# Reading the interface between a minibinder and a GNAT acetyltransferase

The target is a GNAT acetyltransferase from Lachnospiraceae, possibly just one domain of the protein. Its binding site combines exposed strands with neighbouring helices and loops, offering backbone groups, aromatic rings and charges of both signs. The binder is a helical miniprotein of 64 residues.

Target sequence: MLTYDDALNMNYYKKTTFSGWMENMRFKITKDTSDDGEDIFHAWIWQGPYIFDLVPAEKKIEHTEPFTEDGRKATVDWINKEFDSHLDLYGKKVCR

Starting binder sequence: SLSEKDLEIYKEIQKELRQSLKNGSASLSIYKRLAKIVFKMKDPDIKAVMFEMLRNYLIYIMNQ

Modelled complex:
Amino acid sequence: MLTYDDALNMNYYKKTTFSGWMENMRFKITKDTSDDGEDIFHAWIWQGPYIFDLVPAEKKIEHTEPFTEDGRKATVDWINKEFDSHLDLYGKKVCR
Amino acid sequence: SLSEKDLEIYKEIQKELRQSLKNGSASLSIYKRLAKIVFKMKDPDIKAVMFEMLRNYLIYIMNQ
């Protein structure tokens, strides 16, 4: 499980992106701007081991939250929920 | 499948990057040491992931 502390803090995301993985799941969390001009967290997950740019958009699922502390925690909760919901894809050793 | 050695290396690197970011000890010295380890890894997909993580780490340090 990805913890709130391991997901880094708001100041980190003002500067750059956090990407990592958990078993056979890759994830990316970044600060972005919505179509309405609001600051958001934008997150993706996909099956490993590949970097974000090598994986087609249709092979990723994505999620957004407001760029707030509550939004940061909700993003982490979403990542953990998707991991637990698809253990057949993610709950194994990283593999091609 | 990927080798157990490569999997252990990536787990250790990810742990150290996260810990140094969490505790405020992120540094160019850590970056350079980990980059040398990643450079010697053999699996090109794992290596690319590791360099992606290191790139983000470096961006953070340079913007502190």
């Amino acid at each position: 499980m990805l913890t709130y502390d391991d997901a880094l803090n708001m100041n980190y995301y003002k500067k750059t992106t956090f990407s990592g993985w958990m078993e056979n799941m890759r994830f990316k969390i970044t600060k972005d701007t919505s179509d309405d001009g609001e600051d958001i967290f934008h997150a993706w997950i996909w099956q490993g081991p590949y970097i974000f740019d090598l994986v087609p958009a249709e092979k990723k699922i994505e999620h957004t939250e407001p760029f707030t502390e509550d939004g940061r925690k909700a993003t982490v909760d979403w990542i953990n929920k998707e991991f637990d919901s698809h253990l057949d894809l993610y709950g194994k050793k990283v593999c091609r | 499948s990927l080798s157990e050695k490569d999997l252990e290396i990536y787990k250790e690197i990810q742990k150290e990057l996260r810990q140094s970011l969490k505790n405020g000890s992120a540094s160019l010295s850590i970056y350079k040491r980990l980059a040398k380890i990643v450079f010697k890894m053999k699996d090109p997909d794992i290596k690319a992931v590791m360099f992606e993580m290191l790139r983000n780490y470096l961006i953070y340090i340079m913007n502190q």

All structures and binding outcomes here are computed predictions, not measurements.

Initially, binder helix 1 reaches from target V94 past W21 and F18 to D5 and D6. Helix 3 runs from the target's P49–I51 loop along a strand to target K15. From here on, target residues are labelled as such, and all others belong to the binder. Each mutant is made from, and compared with, the best design so far.

## 1. E52->A

The change E52->A is predicted to be strongly deleterious. In helix 3, E52 forms a salt bridge with target R26, hydrogen-bonds to target S19 and rests against target I51. Alanine lacks the carboxylate for those polar contacts, which may be why the mutant cannot be reliably placed on the target. The starting design stays.

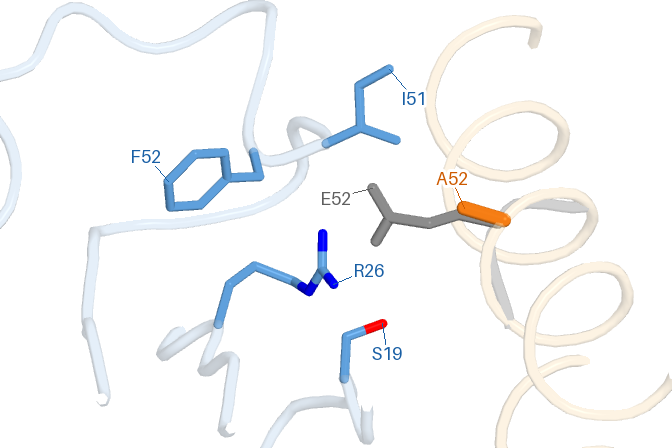
E52->A laid onto the earlier pose, with the old side chain gray, the new one orange, and target S19, R26, I51 and F52 blue. These views use one predicted model apiece and draw its polar contacts as dashes; the description keeps to bonds found in a majority of the models.

## 2. Y10->M and Q14->L

Together, Y10->M and Q14->L in helix 1 are predicted to be strongly deleterious. Y10 lies against target W21 and V94, while Q14 hydrogen-bonds to the backbone of target W21. The mutant gives up both a ring and an amide and has no dependable modelled position. Either loss could be responsible, and neither change is kept.

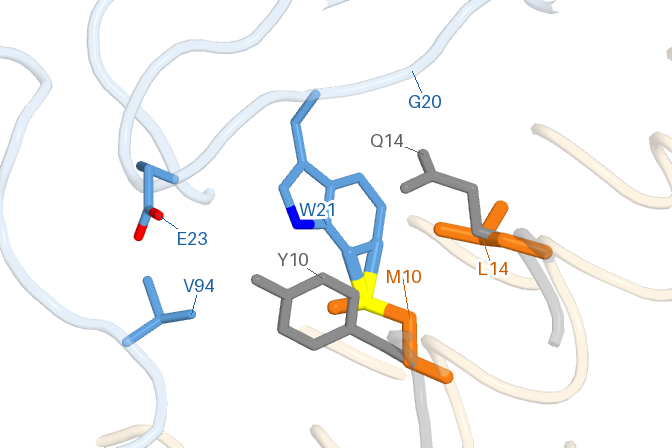
Y10->M and Q14->L near target G20, W21, E23 and V94.

## 3. L2->Y

L2->Y, in the N-terminal loop, is predicted to be strongly deleterious. Leucine touches target V94, whereas tyrosine finds no consistent partner. R18 gains a salt bridge with target D6, but E4, L7 and Q14 lose contacts with target K93, V94 and W21, respectively. The larger ring may unsettle this end of the binder, and leucine stays.

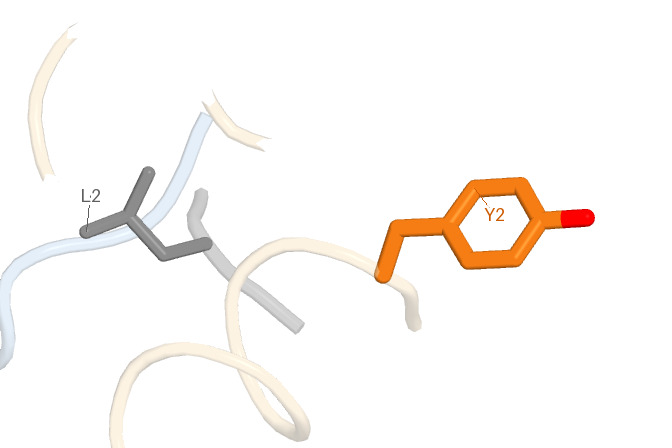
L2->Y with the old binder laid onto the new pose and no target residue near enough to draw.

## 4. N56->E

In helix 3, N56->E is predicted to be beneficial. Asparagine only leans on target T17. Glutamate extends along target T17, F18 and S19, makes a backbone hydrogen bond with target T16, and hydrogen-bonds to both the backbone and side chain of target S19. Its longer reach and accepting oxygens probably suit this exposed strand.

E52 meanwhile trades its hydrogen bond to target S19 for one to the backbone of target F52, and L2 picks up target R96. This mutant becomes the best design so far.

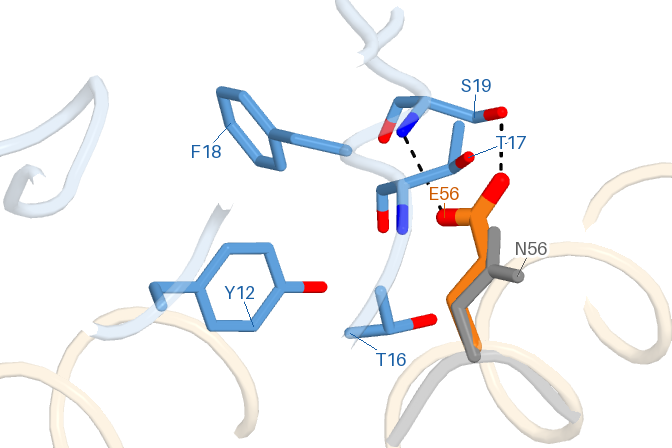
N56->E beside target T16, T17, F18 and S19.

## 5. E4->D and D45->F

Combining E4->D with D45->F is predicted to be strongly deleterious. Shortening E4 in helix 1 breaks its salt bridge with target K93. In helix 3, F45 still meets target Y50 but loses target P49 and the salt bridge with target R96. Lost charge pairing is a plausible cause, though the changes cannot be separated here. Both are dropped.

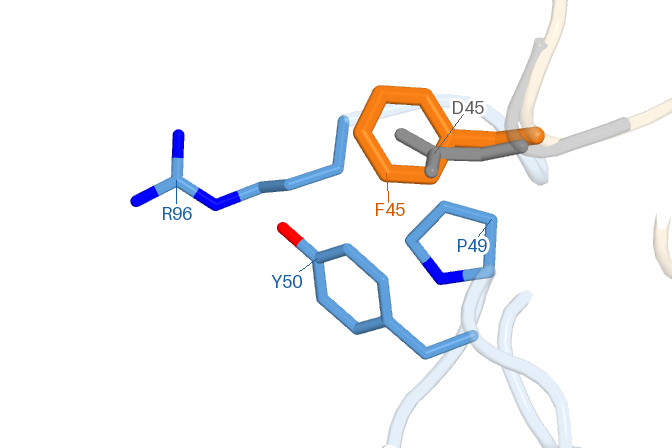
D45->F beside target P49, Y50 and R96.

## 6. R18->Y and K22->I

The helix 1 pair R18->Y and K22->I is predicted to be strongly deleterious. Tyrosine preserves arginine's contact with target F18. Isoleucine touches target D6, but without lysine's salt bridge to it or its contact with target D5. A hydrocarbon probably suits this acidic patch poorly, although the tyrosine may contribute too. Neither carries forward.

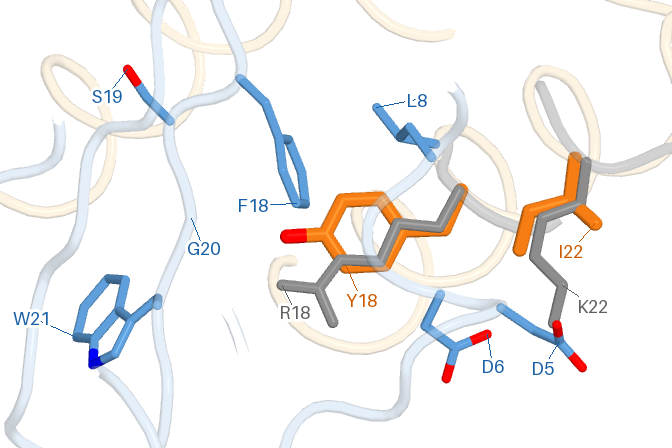
R18->Y and K22->I near target D5, D6 and F18.

## 7. L2->Y

L2->Y, now in the design carrying E56, is predicted to be deleterious. Leucine's contacts with target V94 and R96 disappear, and tyrosine again forms nothing lasting in their place. The same direction in both backgrounds suggests that leucine fits this spot better, and it remains.

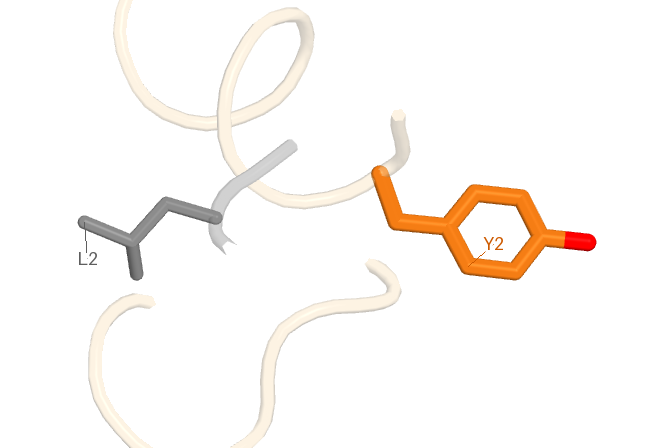
L2->Y with the previous binder overlaid on the new pose and no target residue within drawing range.

## 8. V49->W and Q64->W

The mutant with V49->W and Q64->W is predicted to be strongly deleterious. In helix 3, W49 keeps valine's neighbours, target W21, R26 and I51, and adds target G20. At the C-terminus, Q64 grazes target K15, while W64 has no stable partner.

Elsewhere, Q14 exchanges its bond to the backbone of target W21 for one to the side chain, and R18 leaves target F18. Crowding at position 49 could explain this rearrangement, but that change is not tested alone. Both are discarded.

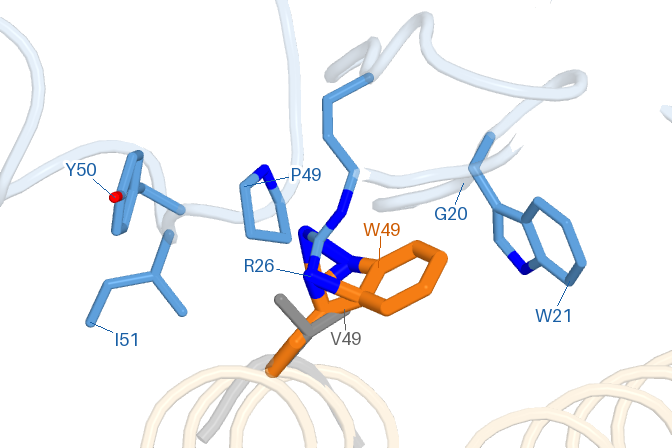
V49->W among target G20, W21, R26 and I51.

## 9. E52->W

E52->W is predicted to be strongly deleterious. Glutamate pairs with target R26 and hydrogen-bonds to the backbone of target F52; with tryptophan, no trustworthy arrangement of the complex emerges. Since small alanine and large tryptophan fare alike, the missing carboxylate is the likeliest common cause. E52 stays.

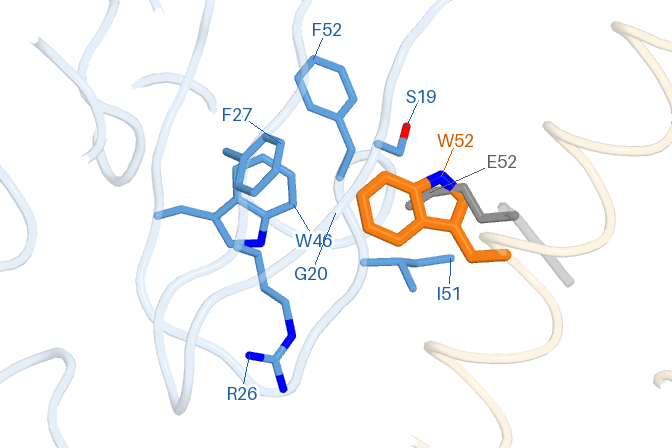
E52->W near target S19, R26, I51 and F52.

## 10. D45->L

On its own, D45->L is predicted to be strongly deleterious. Leucine maintains the contacts with target P49 and Y50 but cannot form the salt bridge with target R96, and E4 also loses target K93. As with phenylalanine in mutant 5, hydrophobic contact seems a poor substitute for charge here. Aspartate is retained.

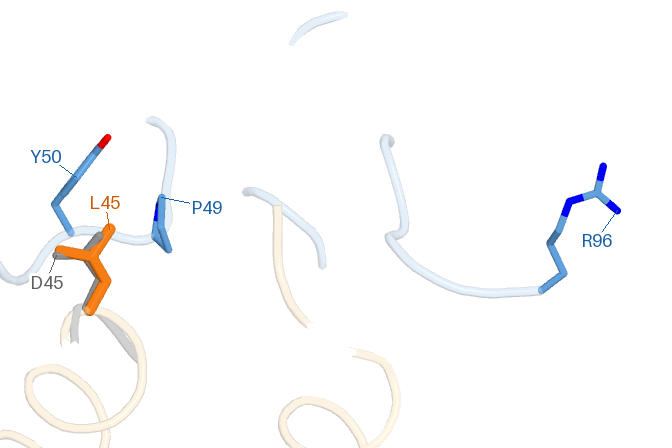
D45->L beside target P49, Y50 and R96.

## 11. E56->T

The change E56->T is predicted to be strongly deleterious. Threonine touches only target T17, giving up the hydrogen bonds with target T16 and S19. E52 returns to target S19, much as in the starting design. Like asparagine, threonine appears too short to engage the strand fully, and glutamate stays.

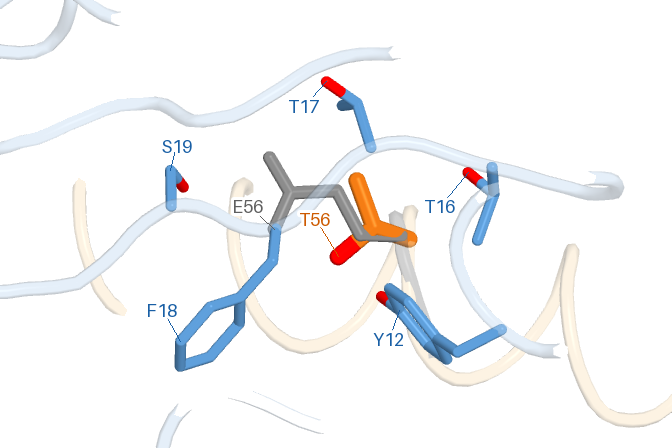
E56->T beside target T16, T17, F18 and S19.

## 12. I59->Q

Toward the end of helix 3, I59->Q is predicted to be neutral. Glutamine keeps isoleucine's contact with target T16 and adds hydrogen bonds to it and to the backbone of target K15. Such bonds may simply replace ones made with water, bringing little net gain. The change is not adopted.

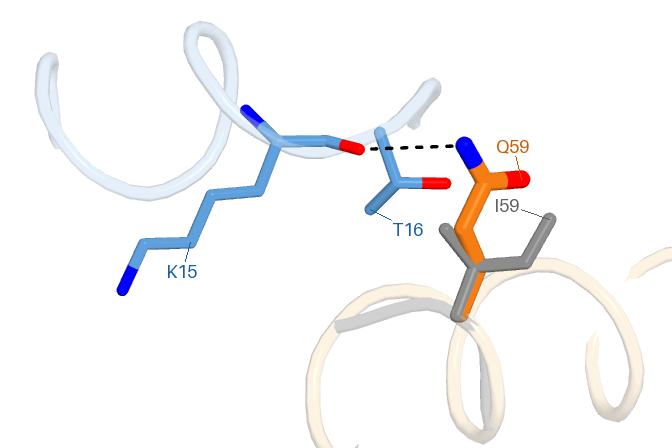
I59->Q next to target K15 and T16.

## 13. I59->V

I59->V is predicted to be neutral as well. Valine is a carbon smaller but still reaches target T16, so isoleucine's extra bulk seems to contribute little. The best design so far keeps I59.

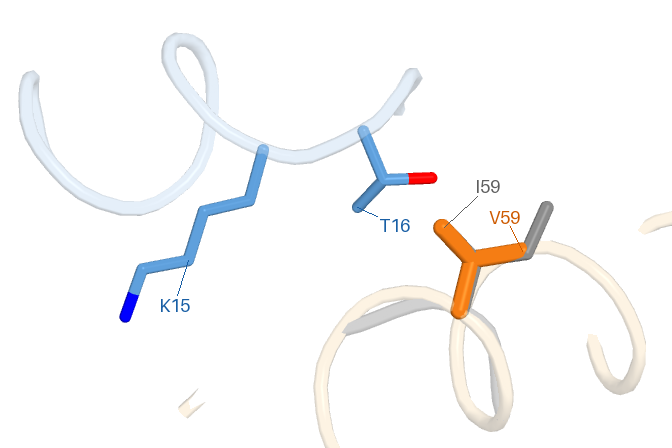
I59->V next to target K15 and T16.

## 14. D43->N and Y60->R

Made together, D43->N and Y60->R are predicted to be strongly deleterious. D43, in the loop before helix 3, forms a salt bridge with target R96, and Y60, in that helix, sits against target Y12, K15 and T16. The mutant's placement is too uncertain to read new contacts. Neutralising the acid could hurt, as could putting a positive charge near target K15. Neither change is kept.

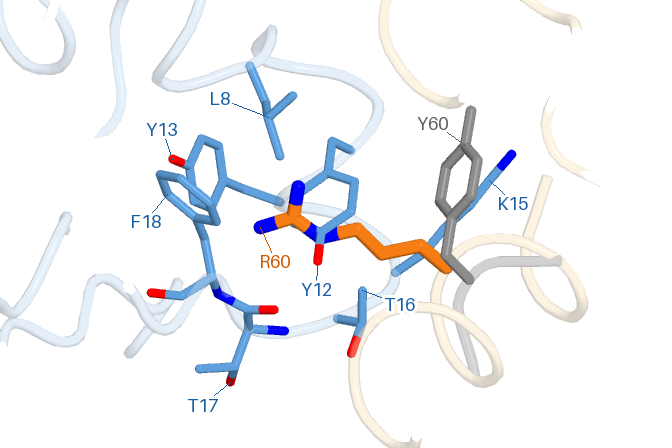
Y60->R laid onto the earlier pose, near target Y12, K15 and T16.

## 15. S1->E

At the N-terminus, S1->E is predicted to be neutral. Serine and glutamate both merely brush target R96. An opposite charge nearby does not guarantee a salt bridge, perhaps because a chain end moves freely. Serine remains.

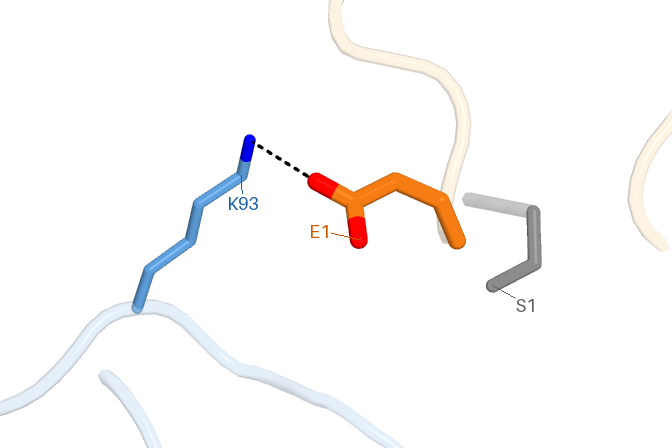
S1->E with target K93.

## 16. L2->V and E56->T

Pairing L2->V with E56->T is predicted to be strongly deleterious. Valine holds on to target V94 but loses target R96. Threonine only skims target Y12, T16 and T17, without glutamate's hydrogen bonds. E56->T alone already carries a large predicted penalty, so this says little about valine. Both changes are dropped.

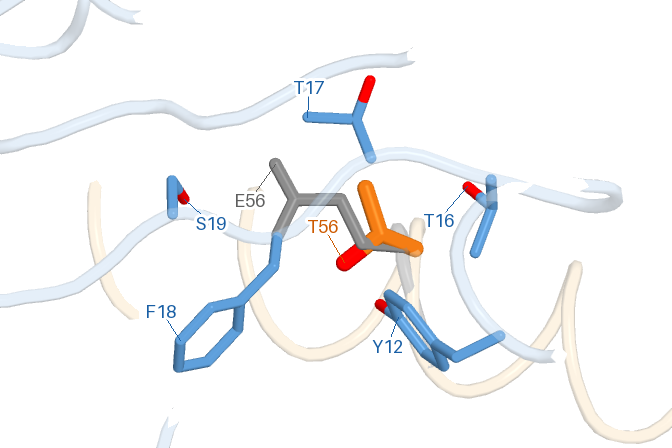
E56->T near target Y12, T16, T17 and S19.

## 17. R18->I and Y60->F

The combination of R18->I and Y60->F is predicted to be beneficial. In helix 1, isoleucine keeps the contact with target F18 and adds target D6. In helix 3, phenylalanine meets target Y12, K15 and T16 just as tyrosine does, suggesting that the hydroxyl is dispensable.

Elsewhere, K11 gains target W21 and V49 gains target Y50, while losses include the salt bridge from E4 to target K93. More hydrophobic side chains may suit the rings of target F18 and Y12, but neither change can be credited alone. Both carry forward into the best design so far.

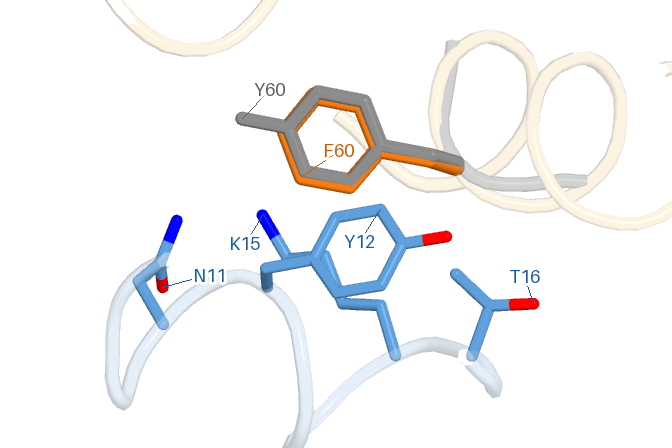
Y60->F among target N11, Y12, K15 and T16.

## 18. Y10->H

Y10->H is predicted to be neutral. Histidine still lies against target W21, though the backbone hydrogen bond to that residue and the contact with target V94 are lost. E4 regains its salt bridge with target K93, which may compensate. A smaller ring seems adequate, but Y10 stays.

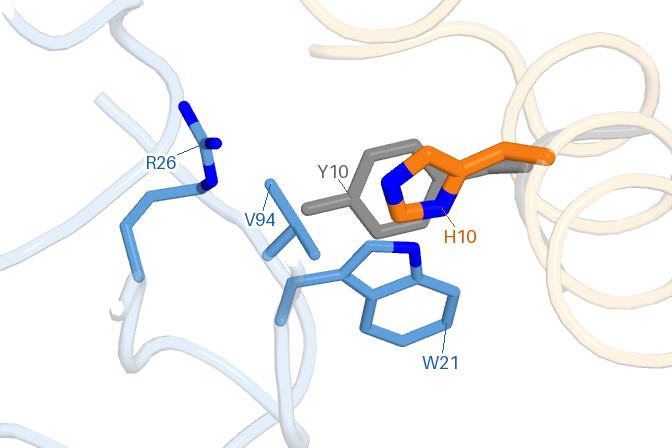
Y10->H near target W21, R26 and V94.

## 19. I59->P

The change I59->P is predicted to be neutral. Isoleucine rests on target T16, whereas proline makes only glancing contact with target K15 and T16. Proline usually disrupts helices, but so near the end of helix 3 a distortion may cost little. It is not adopted.

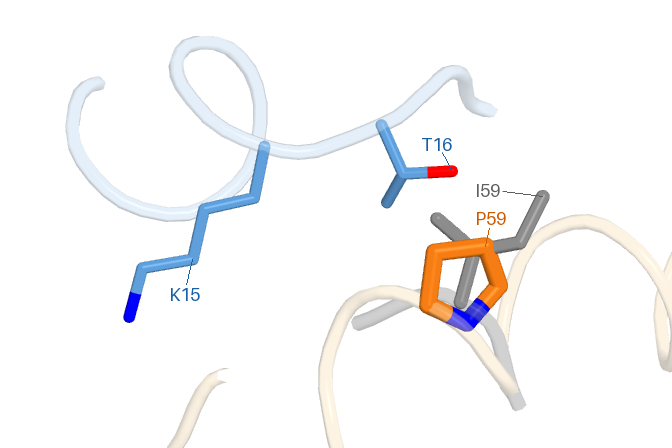
I59->P next to target K15 and T16.

## The resulting design

The overall best design is mutant 17, which carries R18->I, N56->E and Y60->F. Together these changes are predicted to be strongly beneficial relative to the start, and the interface is modelled with confidence.

Final binder sequence: SLSEKDLEIYKEIQKELIQSLKNGSASLSIYKRLAKIVFKMKDPDIKAVMFEMLREYLIFIMNQ

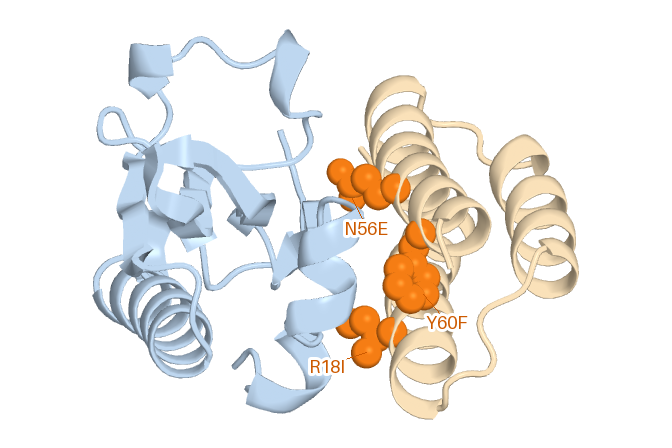
The final complex, with the target pale blue, the binder pale orange and the side chains that differ from the start as orange spheres.

## What this target wants from a binder

The predictions favor well-placed acids along helix 3. D45 pairs with target R96, E52 pairs with target R26, and E56 reaches the strand at target S19. Single changes support each of these, making them the firmest lessons. Hydrophobic replacements at 45 or 52 and the shorter, neutral side chains tried at 56 are disfavored.

Around these acids, the predictions favor leucine over tyrosine at position 2, beside target V94. They also favor the combination of isoleucine at 18, against target F18, and phenylalanine at 60, against target Y12. At position 10, either tyrosine or histidine supplies a ring for target W21.

Paired changes suggest, less directly, keeping Q14 for the backbone of target W21, K22 for target D6, D43 for target R96, and a compact residue at 49. They also caution against arginine at 60. Positions 1 and 59 tolerate every replacement tried, and even added hydrogen bonds at 59 bring no predicted gain. Above all, the predictions favor preserving the acids of helix 3 over trading them for hydrophobic bulk.